The target was a carbohydrate-binding domain-containing protein from Verrucomicrobiota: MRTIRPKCWWSVPTLITILFVTACQAVAHQSSLDPKTLPSPKRVAVPRLHGTIILDGQFDEAVWAKAAQLEPFYQNDGSGPEREHTLVRLWYDSQALYLGWTCQDMDIQATMTNRDSKFWEEEVVEFFVAPKSLDRYFELQWNPLGGIFDAIITNTLDANGVSKSFQGDWGYTSKGMRSAVKLKGKLNGSSEKDEFWQVEVRLPFSDLGVKAPKPGEVWRANFYRFNRTKGLPVEQLSWSPTLLPGFHQPNRFGYLEFVR

The starting design was a 92-residue minibinder: SREIIEQLIEKLRNLVEDVGADPSEFTNQEVMDFVSSFQENLERVKDYDPEQVAKILKVINRIKFKLRTKPNAVAEVYKDLKELLRELEKLL

Computed backbone of the complex, before any changes:
């Protein structure tokens, strides 16, 4: 059974969707997690970029070395550490947020390139960000082929972390956003040591409908990955684990504090 | 090379605007870091127009010299940053 996403209302998993929509919303095993004993969501300071990041498919490690470092990731359900390492690096300037993803992946599988494809059925990294209110956030995804998914989500949770209402604006397009992918390894081939893929992202604040954050400003956000390796369980990874089925748990989003 | 140059121009224009609005929001080191990062990326396009790149590098070196030798020099290099932008735009 896969209860990965509260997108269960959309028609694609018709044979499965009806059975699992209510399961995504009513997670009984999560009631064993006393809210008073849950770990705090993750927090990171995001420094200001005083430099240039060129989005050309060449991941310049030197520029990213002094960025915010978001690692490790965890199995989102709290069952253990990541199997394959994920690192996110963050910068911001007066115009944009910059994300640098590095994903170890011994089995890089991707076939989809069309915007808003179901990338979570293959390899994907995801960024959820709520710059104003926790119940309205942007969902952005990138795959190893440079595919992009973008949506605005309105999601109101009840006291048990189950969506009382969930609406997606799947037609939203992050018009100014740019990304570039770097692959080291064989796409759709045999597993090999030292394979990874990287994504550099420039996300203008205007695409989020906000002004640039000032130093001291805090946003709610989280970072996720689906990692699929033949013969192994699917990894559903998060920087700030939701400890519940699925990624659409805005009360568990981490904190991005923008600093000087 | 054209895409790299366009990204460099966009970034420098934003810096020029920000420094022009309030130079006291920047330290010498922050502008030095930007200009050094800029210079490294400029090397990727030097073969596109070596004579113009040489002119751009002269302006960069003047900015770096002022920032290294004078405290609180960000307001003073504002004019040089505008010159740098104009010289960079000539690559297009």
């Amino acid at each position: 059974m896969r209860t990965i996403r509260p997108k269960c209302w959309w028609s694609v998993p018709t044979l499965i969707t009806i059975l699992f929509v209510t399961a995504c919303q009513a997670v009984a095993h999560q009631s064993s997690l006393d809210p008073k004993t849950l770990p705090s969501p993750k927090r990171v300071a995001v420094p200001r970029l005083h430099g240039t990041i060129i989005l050309d498919g060449q991941f310049d490690e030197a520029v990213w070395a002094k960025a915010a470092q978001l690692e490790p990731f965890y199995q989102n359900d709290g069952s253990g550490p990541e199997r394959e390492h994920t690192l996110v690096r963050l910068w911001y300037d007066s115009q944009a947020l910059y994300l640098g993803w590095t994903c170890q992946d011994m089995d890089i599988q991707a076939t989809m390139t069309n915007r808003d494809s179901k990338f979570w059925e293959e390899e994907v990294v995801e960024f959820f960000v709520a710059p104003k209110s926790l119940d309205r956030y942007f969902e952005l995804q990138w795959n190893p082929l440079g595919g992009i998914f973008d949506a605005i989500i309105t999601n109101t949770l009840d006291a048990n972390g189950v969506s009382k209402s969930f609406q997606g604006d799947w037609g939203y397009t992050s018009k100014g956003m740019r990304s570039a992918v770097k692959l080291k390894g064989k796409l759709n081939g045999s597993s090999e040591k030292d394979e990874f893929w990287q994504v550099e992202v420039r996300l203008p604040f205007s695409d989020l409908g906000v002004k640039a954050p000032k130093p001291g400003e805090v946003w709610r956000a989280n970072f996720y990955r689906f990692n699929r390796t033949k013969g192994l369980p699917v990894e559903q990874l998060s920087w700030s684990p939701t400890l519940l089925p699925g990624f659409h748990q805005p009360n568990r989003f981490g904190y991005l504090e923008f600093v000087r | 090379s054209r895409e790299i140059i366009e990204q460099l121009i966009e970034k420098l224009r934003n810096l020029v605007e920000d420094v022009g609005a309030d130079p006291s929001e920047f330290t010498n080191q922050e502008v030095m870091d930007f200009v050094s990062s800029f210079q490294e990326n400029l090397e990727r396009v030097k073969d596109y127009d070596p004579e113009q790149v040489a002119k751009i590098l002269k302006v960069i070196n003047r900015i770096k010299f002022k920032l290294r030798t004078k405290p609180n020099a960000v307001a003073e290099v504002y004019k040089d940053l505008k010159e740098l932008l104009r010289e960079l735009e000539k690559l297009l």

The site was mostly loop, centred on target residues H50 to D56 and flanked by S94, Q95 and the arginines R48, R178, R202 and R260. The binder met it with its first two helices and the loop between them. All structures and outcomes here are predictions, with no measurements behind them. Each step mutated the incumbent, meaning the best design up to that point.

## Step 1: E30Y and S37H

Helix 2 took two mutations, E to Y at position 30 and S to H at position 37. E30 had rested against target H50 and formed a salt bridge with target R260, while S37 lay against target G51 and hydrogen-bonded to the T52 backbone. The pair was predicted to be strongly affinity-reducing. The variant had no reliable bound position. A lost charge pair or crowding at position 37 could have been responsible, but this step couldn't separate them.

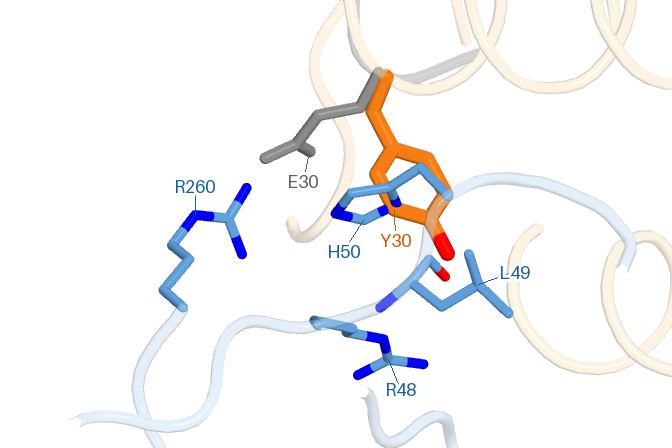
E30Y overlaid on the earlier pose, with the old side chain gray, the new one orange, and target R48, L49, H50 and R260 blue. Each close-up shows one of several predicted models, with close polar atoms joined by dashes; the discussion ignores those that don't recur across predictions.

## Step 2: F26V

F to V at position 26 shrank a binder loop residue that only grazed target R260. My read of the prediction was a large loss in affinity. No convincing complex emerged. Such a faint contact hardly explained this, though the ring may have supported the binder's own loop.

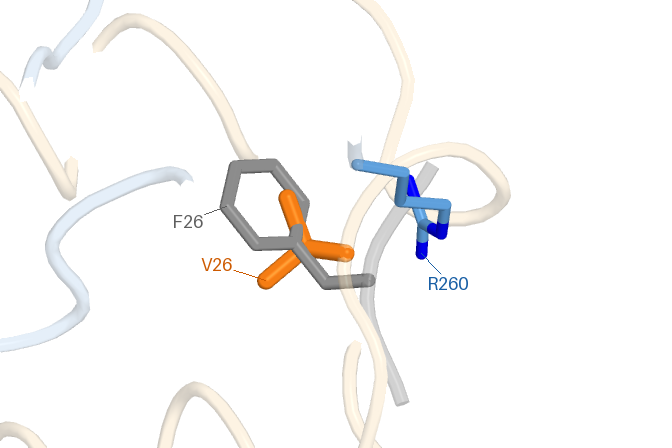
F26V overlaid on the earlier pose, beside target R260.

## Step 3: Q7L and E30P

This step combined Q to L at position 7 with E to P at position 30. Q7, in helix 1, had touched target I54 and hydrogen-bonded to the L55 backbone, while E30 met target H50 and R260. The prediction flagged the pair as far looser than the incumbent. Its placement was uncertain. Leucine cannot make a side-chain hydrogen bond and proline can disturb a helix, so either could have hurt.

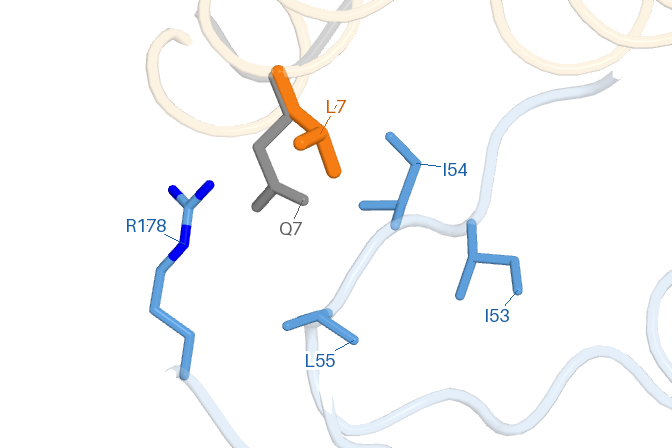
Q7L overlaid on the earlier pose, with target I53, I54, L55 and R178.

## Step 4: S37D

The binder was changed from S to D at position 37, where serine had met target G51 and the T52 backbone. The computed outcome for binding was essentially no change, and the incumbent stayed. Aspartate kept both contacts, suggesting that another short polar residue fitted here. Elsewhere, binder E10 lost its salt bridge to target R178, and binder N41 lost contact with target I54.

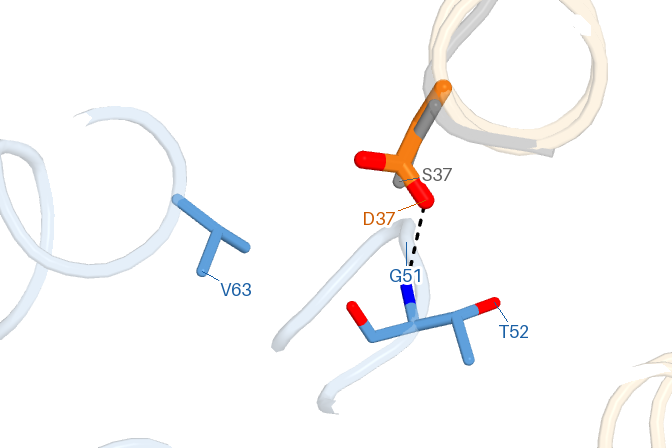
S37D with target G51, T52 and V63.

## Step 5: E30Y

E to Y at position 30 now came alone, replacing the glutamate beside target H50 and R260. With it, the binder was predicted to bind far more loosely. It found no dependable position, perhaps because tyrosine could not replace the charge pairing. This mutation could therefore have accounted for step 1, leaving the effect of S37H unknown.

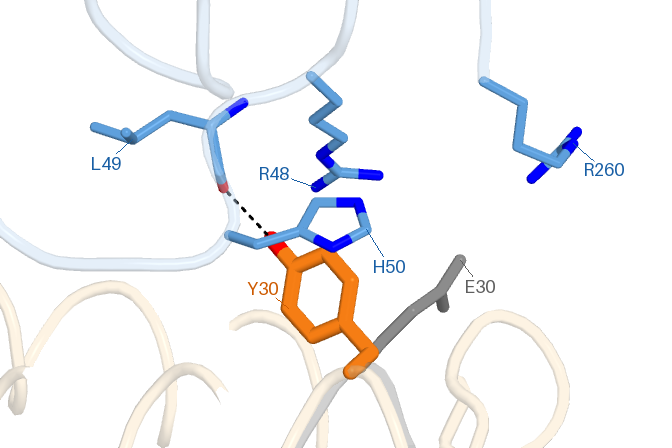
E30Y with target R48, L49, H50 and R260.

## Step 6: D18Y

D to Y at position 18 replaced a helix 1 residue that hydrogen-bonded to target S94. Predicted binding came out far weaker than for the incumbent. The complex was too uncertain to assign contacts. A bulky neutral ring was probably a poor substitute for a small acid at this polar edge.

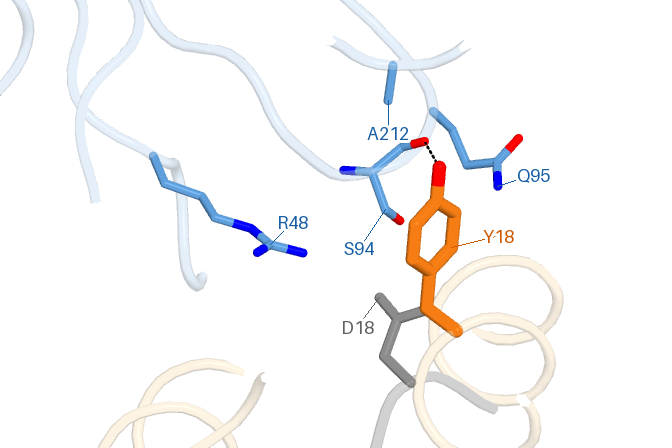
D18Y with target R48, S94, Q95 and A212.

## Step 7: N41V

N to V at position 41 altered a helix 2 residue lying against target I54. The computed verdict was affinity-reducing. No clear binding arrangement remained. Valine might seem a natural neighbour for isoleucine, but it lacks asparagine's hydrogen-bonding amide, which may have mattered so close to target T52.

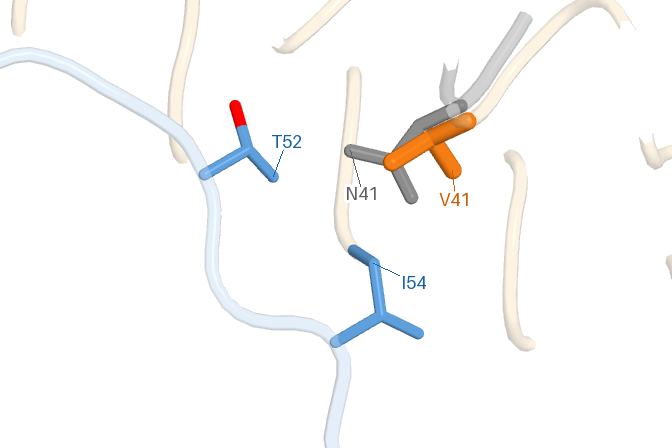
N41V with target T52 and I54.

## Step 8: N14D

N to D at position 14 put a charge on a helix 1 residue that touched target Q95. I read the prediction as a gain in affinity, and this variant became the incumbent. D14 kept that contact and added a salt bridge to target R202, although binder K11 lost its hydrogen bond to target Y98. The likely benefit was a complementary charge with almost no change in shape.

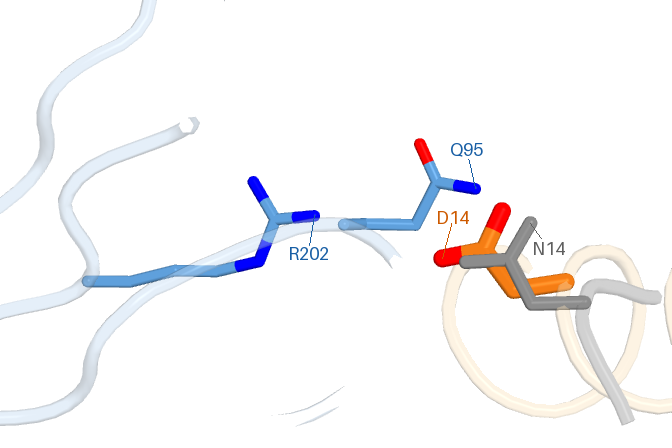
N14D with target Q95 and R202.

## Step 9: I4L and T27Q

I to L at position 4 came with T to Q at position 27. I4, in helix 1, had leaned on target I54, and T27, in the loop, just brushed target R260. The pair was flagged as likely to be far looser than the incumbent in the modelling. It could not be placed reliably. Altered branching may have spoiled the fit against target I54, but neither mutation was tested alone.

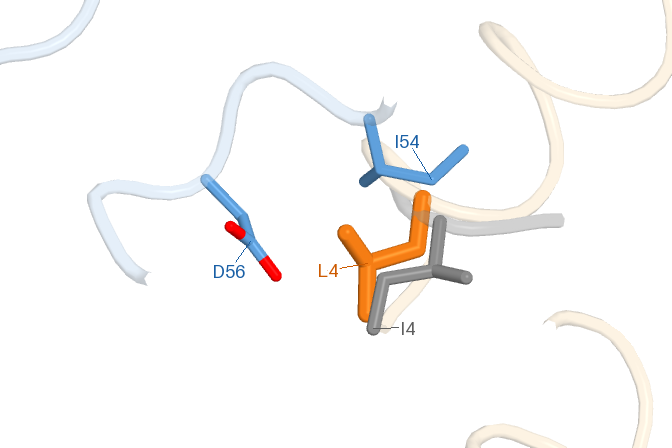
I4L with target I54 and D56.

## Step 10: E10D and D18E

Two changes were made to helix 1: E to D at position 10 and D to E at position 18. E10 had paired with target R178, and D18 had hydrogen-bonded to target S94. The predicted outcome for binding was a decline. D10 made no lasting target contact, whereas E18 kept its hydrogen bond and gained a salt bridge to target R48. Binder Q7 also stopped nestling against target L55. Lost reach at position 10 seemed the likelier cause, though it wasn't isolated.

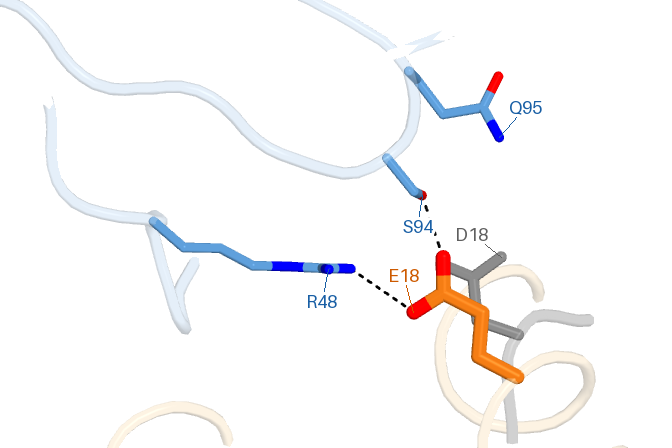
D18E with target R48, S94 and Q95.

## Step 11: R44H

R to H at position 44 replaced the helix 2 arginine that formed a salt bridge with target D56. Once histidine was in place, the binder was expected to hold the target far more loosely. No trustworthy bound structure resulted. Shorter and mostly uncharged, histidine probably couldn't maintain the bridge.

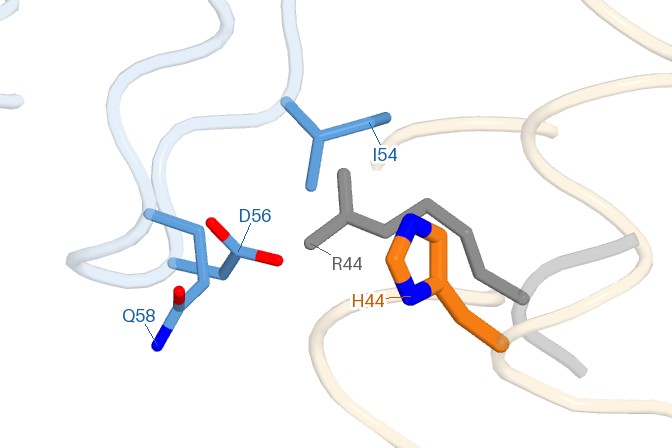
R44H with target I54, D56 and Q58.

## Step 12: Q7Y

Next came Q to Y at position 7. In this incumbent, Q7 sat against target I54 and L55 and hydrogen-bonded to the L55 backbone. Modelled binding came out much weaker. The binder's position was unresolved, and I suspected that the rigid ring could not reproduce glutamine's close approach to the backbone.

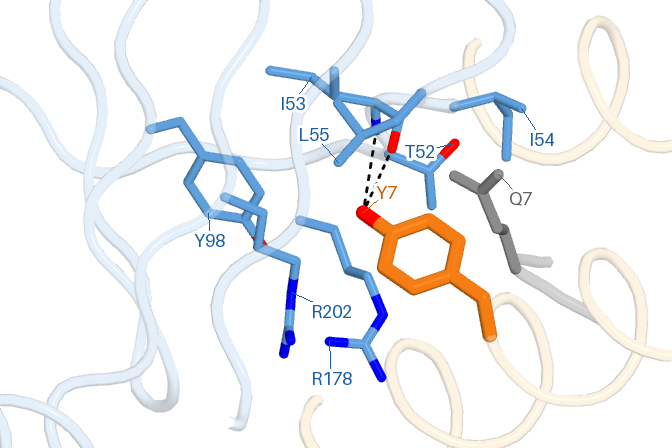
Q7Y with target T52 to L55, Y98, R178 and R202.

## Step 13: R44E

R to E at position 44 reversed the charge paired with target D56. The prediction marked it as strongly affinity-reducing. Again, no dependable complex appeared. Repulsion between acids may have contributed, but the explanation shared with histidine was loss of the long, positive side chain.

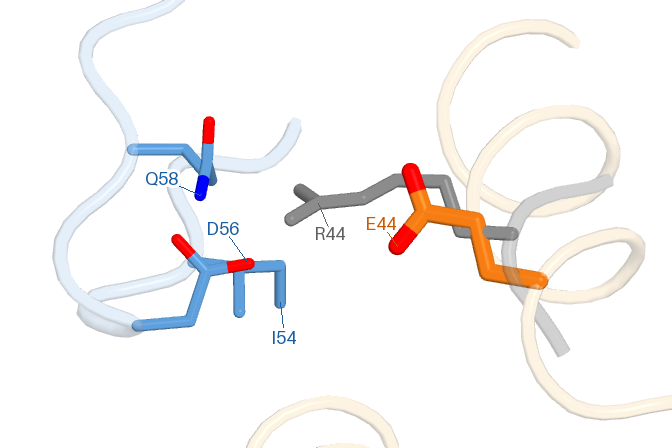
R44E with target I54, D56 and Q58.

## Step 14: E30Y with D14 present

E to Y at position 30 returned on the incumbent carrying D14, where E30 still touched target H50 and paired with R260. My read was a predicted loss in affinity, plain but smaller than in step 5. This time Y30 lay against target R48 and H50, without the salt bridge. Binder K11 and F34 lost packing with target T52 and G51, respectively. K11 regained its hydrogen bond to target Y98 but neared the like-charged R202, and binder E25 gained a backbone hydrogen bond to target R48. Apparently the new contacts didn't repay the disruption.

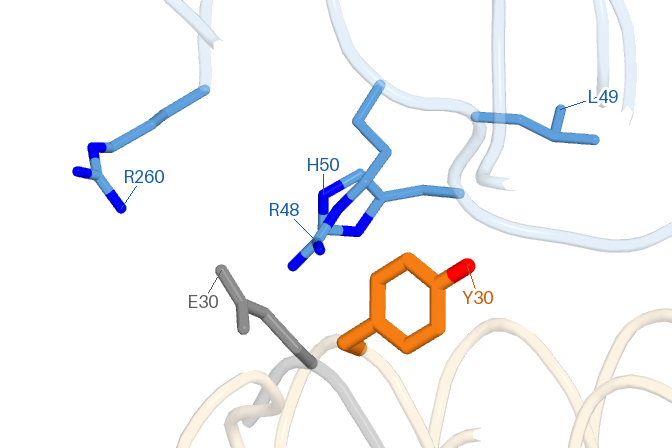
E30Y with target R48, L49, H50 and R260.

## Step 15: Q7L

Q to L at position 7, now alone, removed the glutamine that met target I54 and L55. It was flagged as far looser than the incumbent in predicted binding. No settled arrangement was found. Together with the tyrosine result, this suggested that hydrophobic contact couldn't replace glutamine's hydrogen bond to the target backbone.

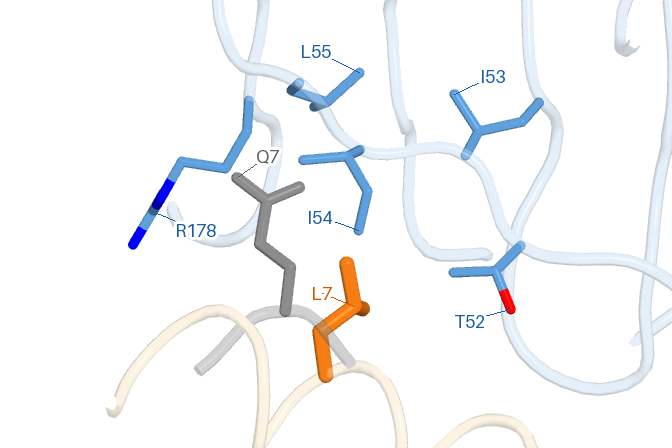
Q7L with target T52 to L55 and R178.

## Step 16: L15Y

The binder was changed from L to Y at position 15, a helix 1 site with no consistent target contact. The computed outcome for binding was a large improvement, and Y15 joined D14 in the incumbent. The tyrosine only skimmed target H50, but binder F26 now pressed against that histidine, and binder D18 gained a salt bridge to target R48. The benefit may have been largely indirect, with the larger ring helping its neighbours settle onto the target.

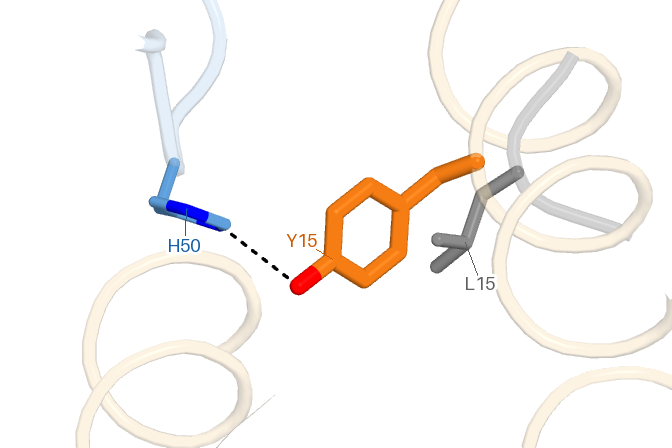
L15Y with target H50.

## Step 17: K11G and P50E

K to G at position 11 was paired with P to E at position 50. K11, in helix 1, had touched target T52 and formed a salt bridge with target D93. Binder P50, in helix 3, had no persistent target contact. Predicted binding came out stronger than for the incumbent, and both mutations were kept. Neither new residue held a target contact, so the contacts didn't explain the gain. Removing lysine may have relieved crowding, or replacing proline may have helped helix 3, but neither could be credited alone.

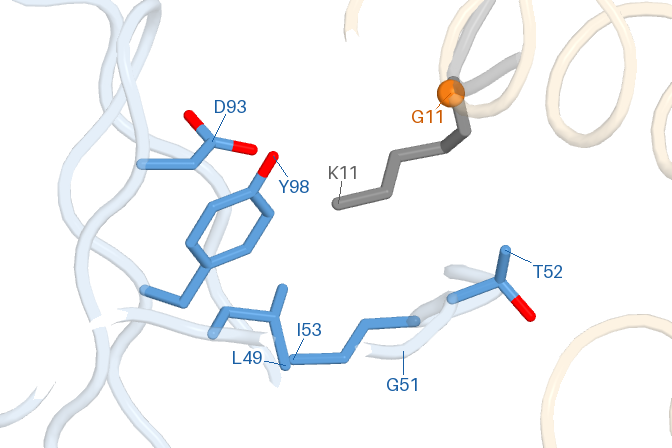
K11G with target L49, G51, T52, I53, D93 and Y98.

## The resulting design

The best design carried K11G, N14D, L15Y and P50E, and was predicted to bind far better than the start: SREIIEQLIEGLRDYVEDVGADPSEFTNQEVMDFVSSFQENLERVKDYDEEQVAKILKVINRIKFKLRTKPNAVAEVYKDLKELLRELEKLL

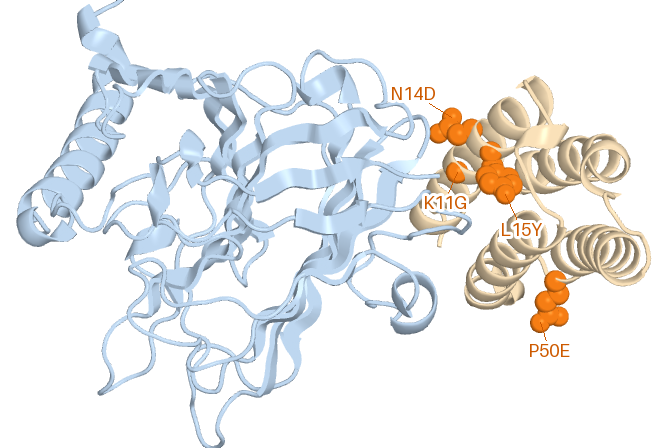
The final complex, with the target pale blue, the binder pale orange, and side chains that differ from the start as orange spheres.

The predictions favored a binder that covered the target's H50 to L55 loop and hydrogen-bonded to its backbone. In the final model, binder Y15, F26 and F34 gathered around target H50, binder F38 met target T52, and binder I4 and L8 covered target I54. Among these aromatic and aliphatic contacts sat compact polar ones: binder Q7 bonded to the backbone of target L55, and binder S37 and N41 to target T52. Aspartate was also tolerated at position 37.

Around that centre, the predictions favored complementary charges. Acids at binder positions 10, 14 and 18 faced the target's R178, R202 and R48 patch, and arginine at position 44 met target D56. Glutamate was preferred over tyrosine at position 30, although its bridge to target R260 was absent from the final model.

They disfavored hydrophobic replacements for binder Q7 or N41, tyrosine in place of the acids at 18 or 30, valine at 26, and loss of the positive charge at 44. The single mutations they rewarded were a same-sized acid beside a target arginine, and an aromatic ring near target H50 at a position with no target contact to lose.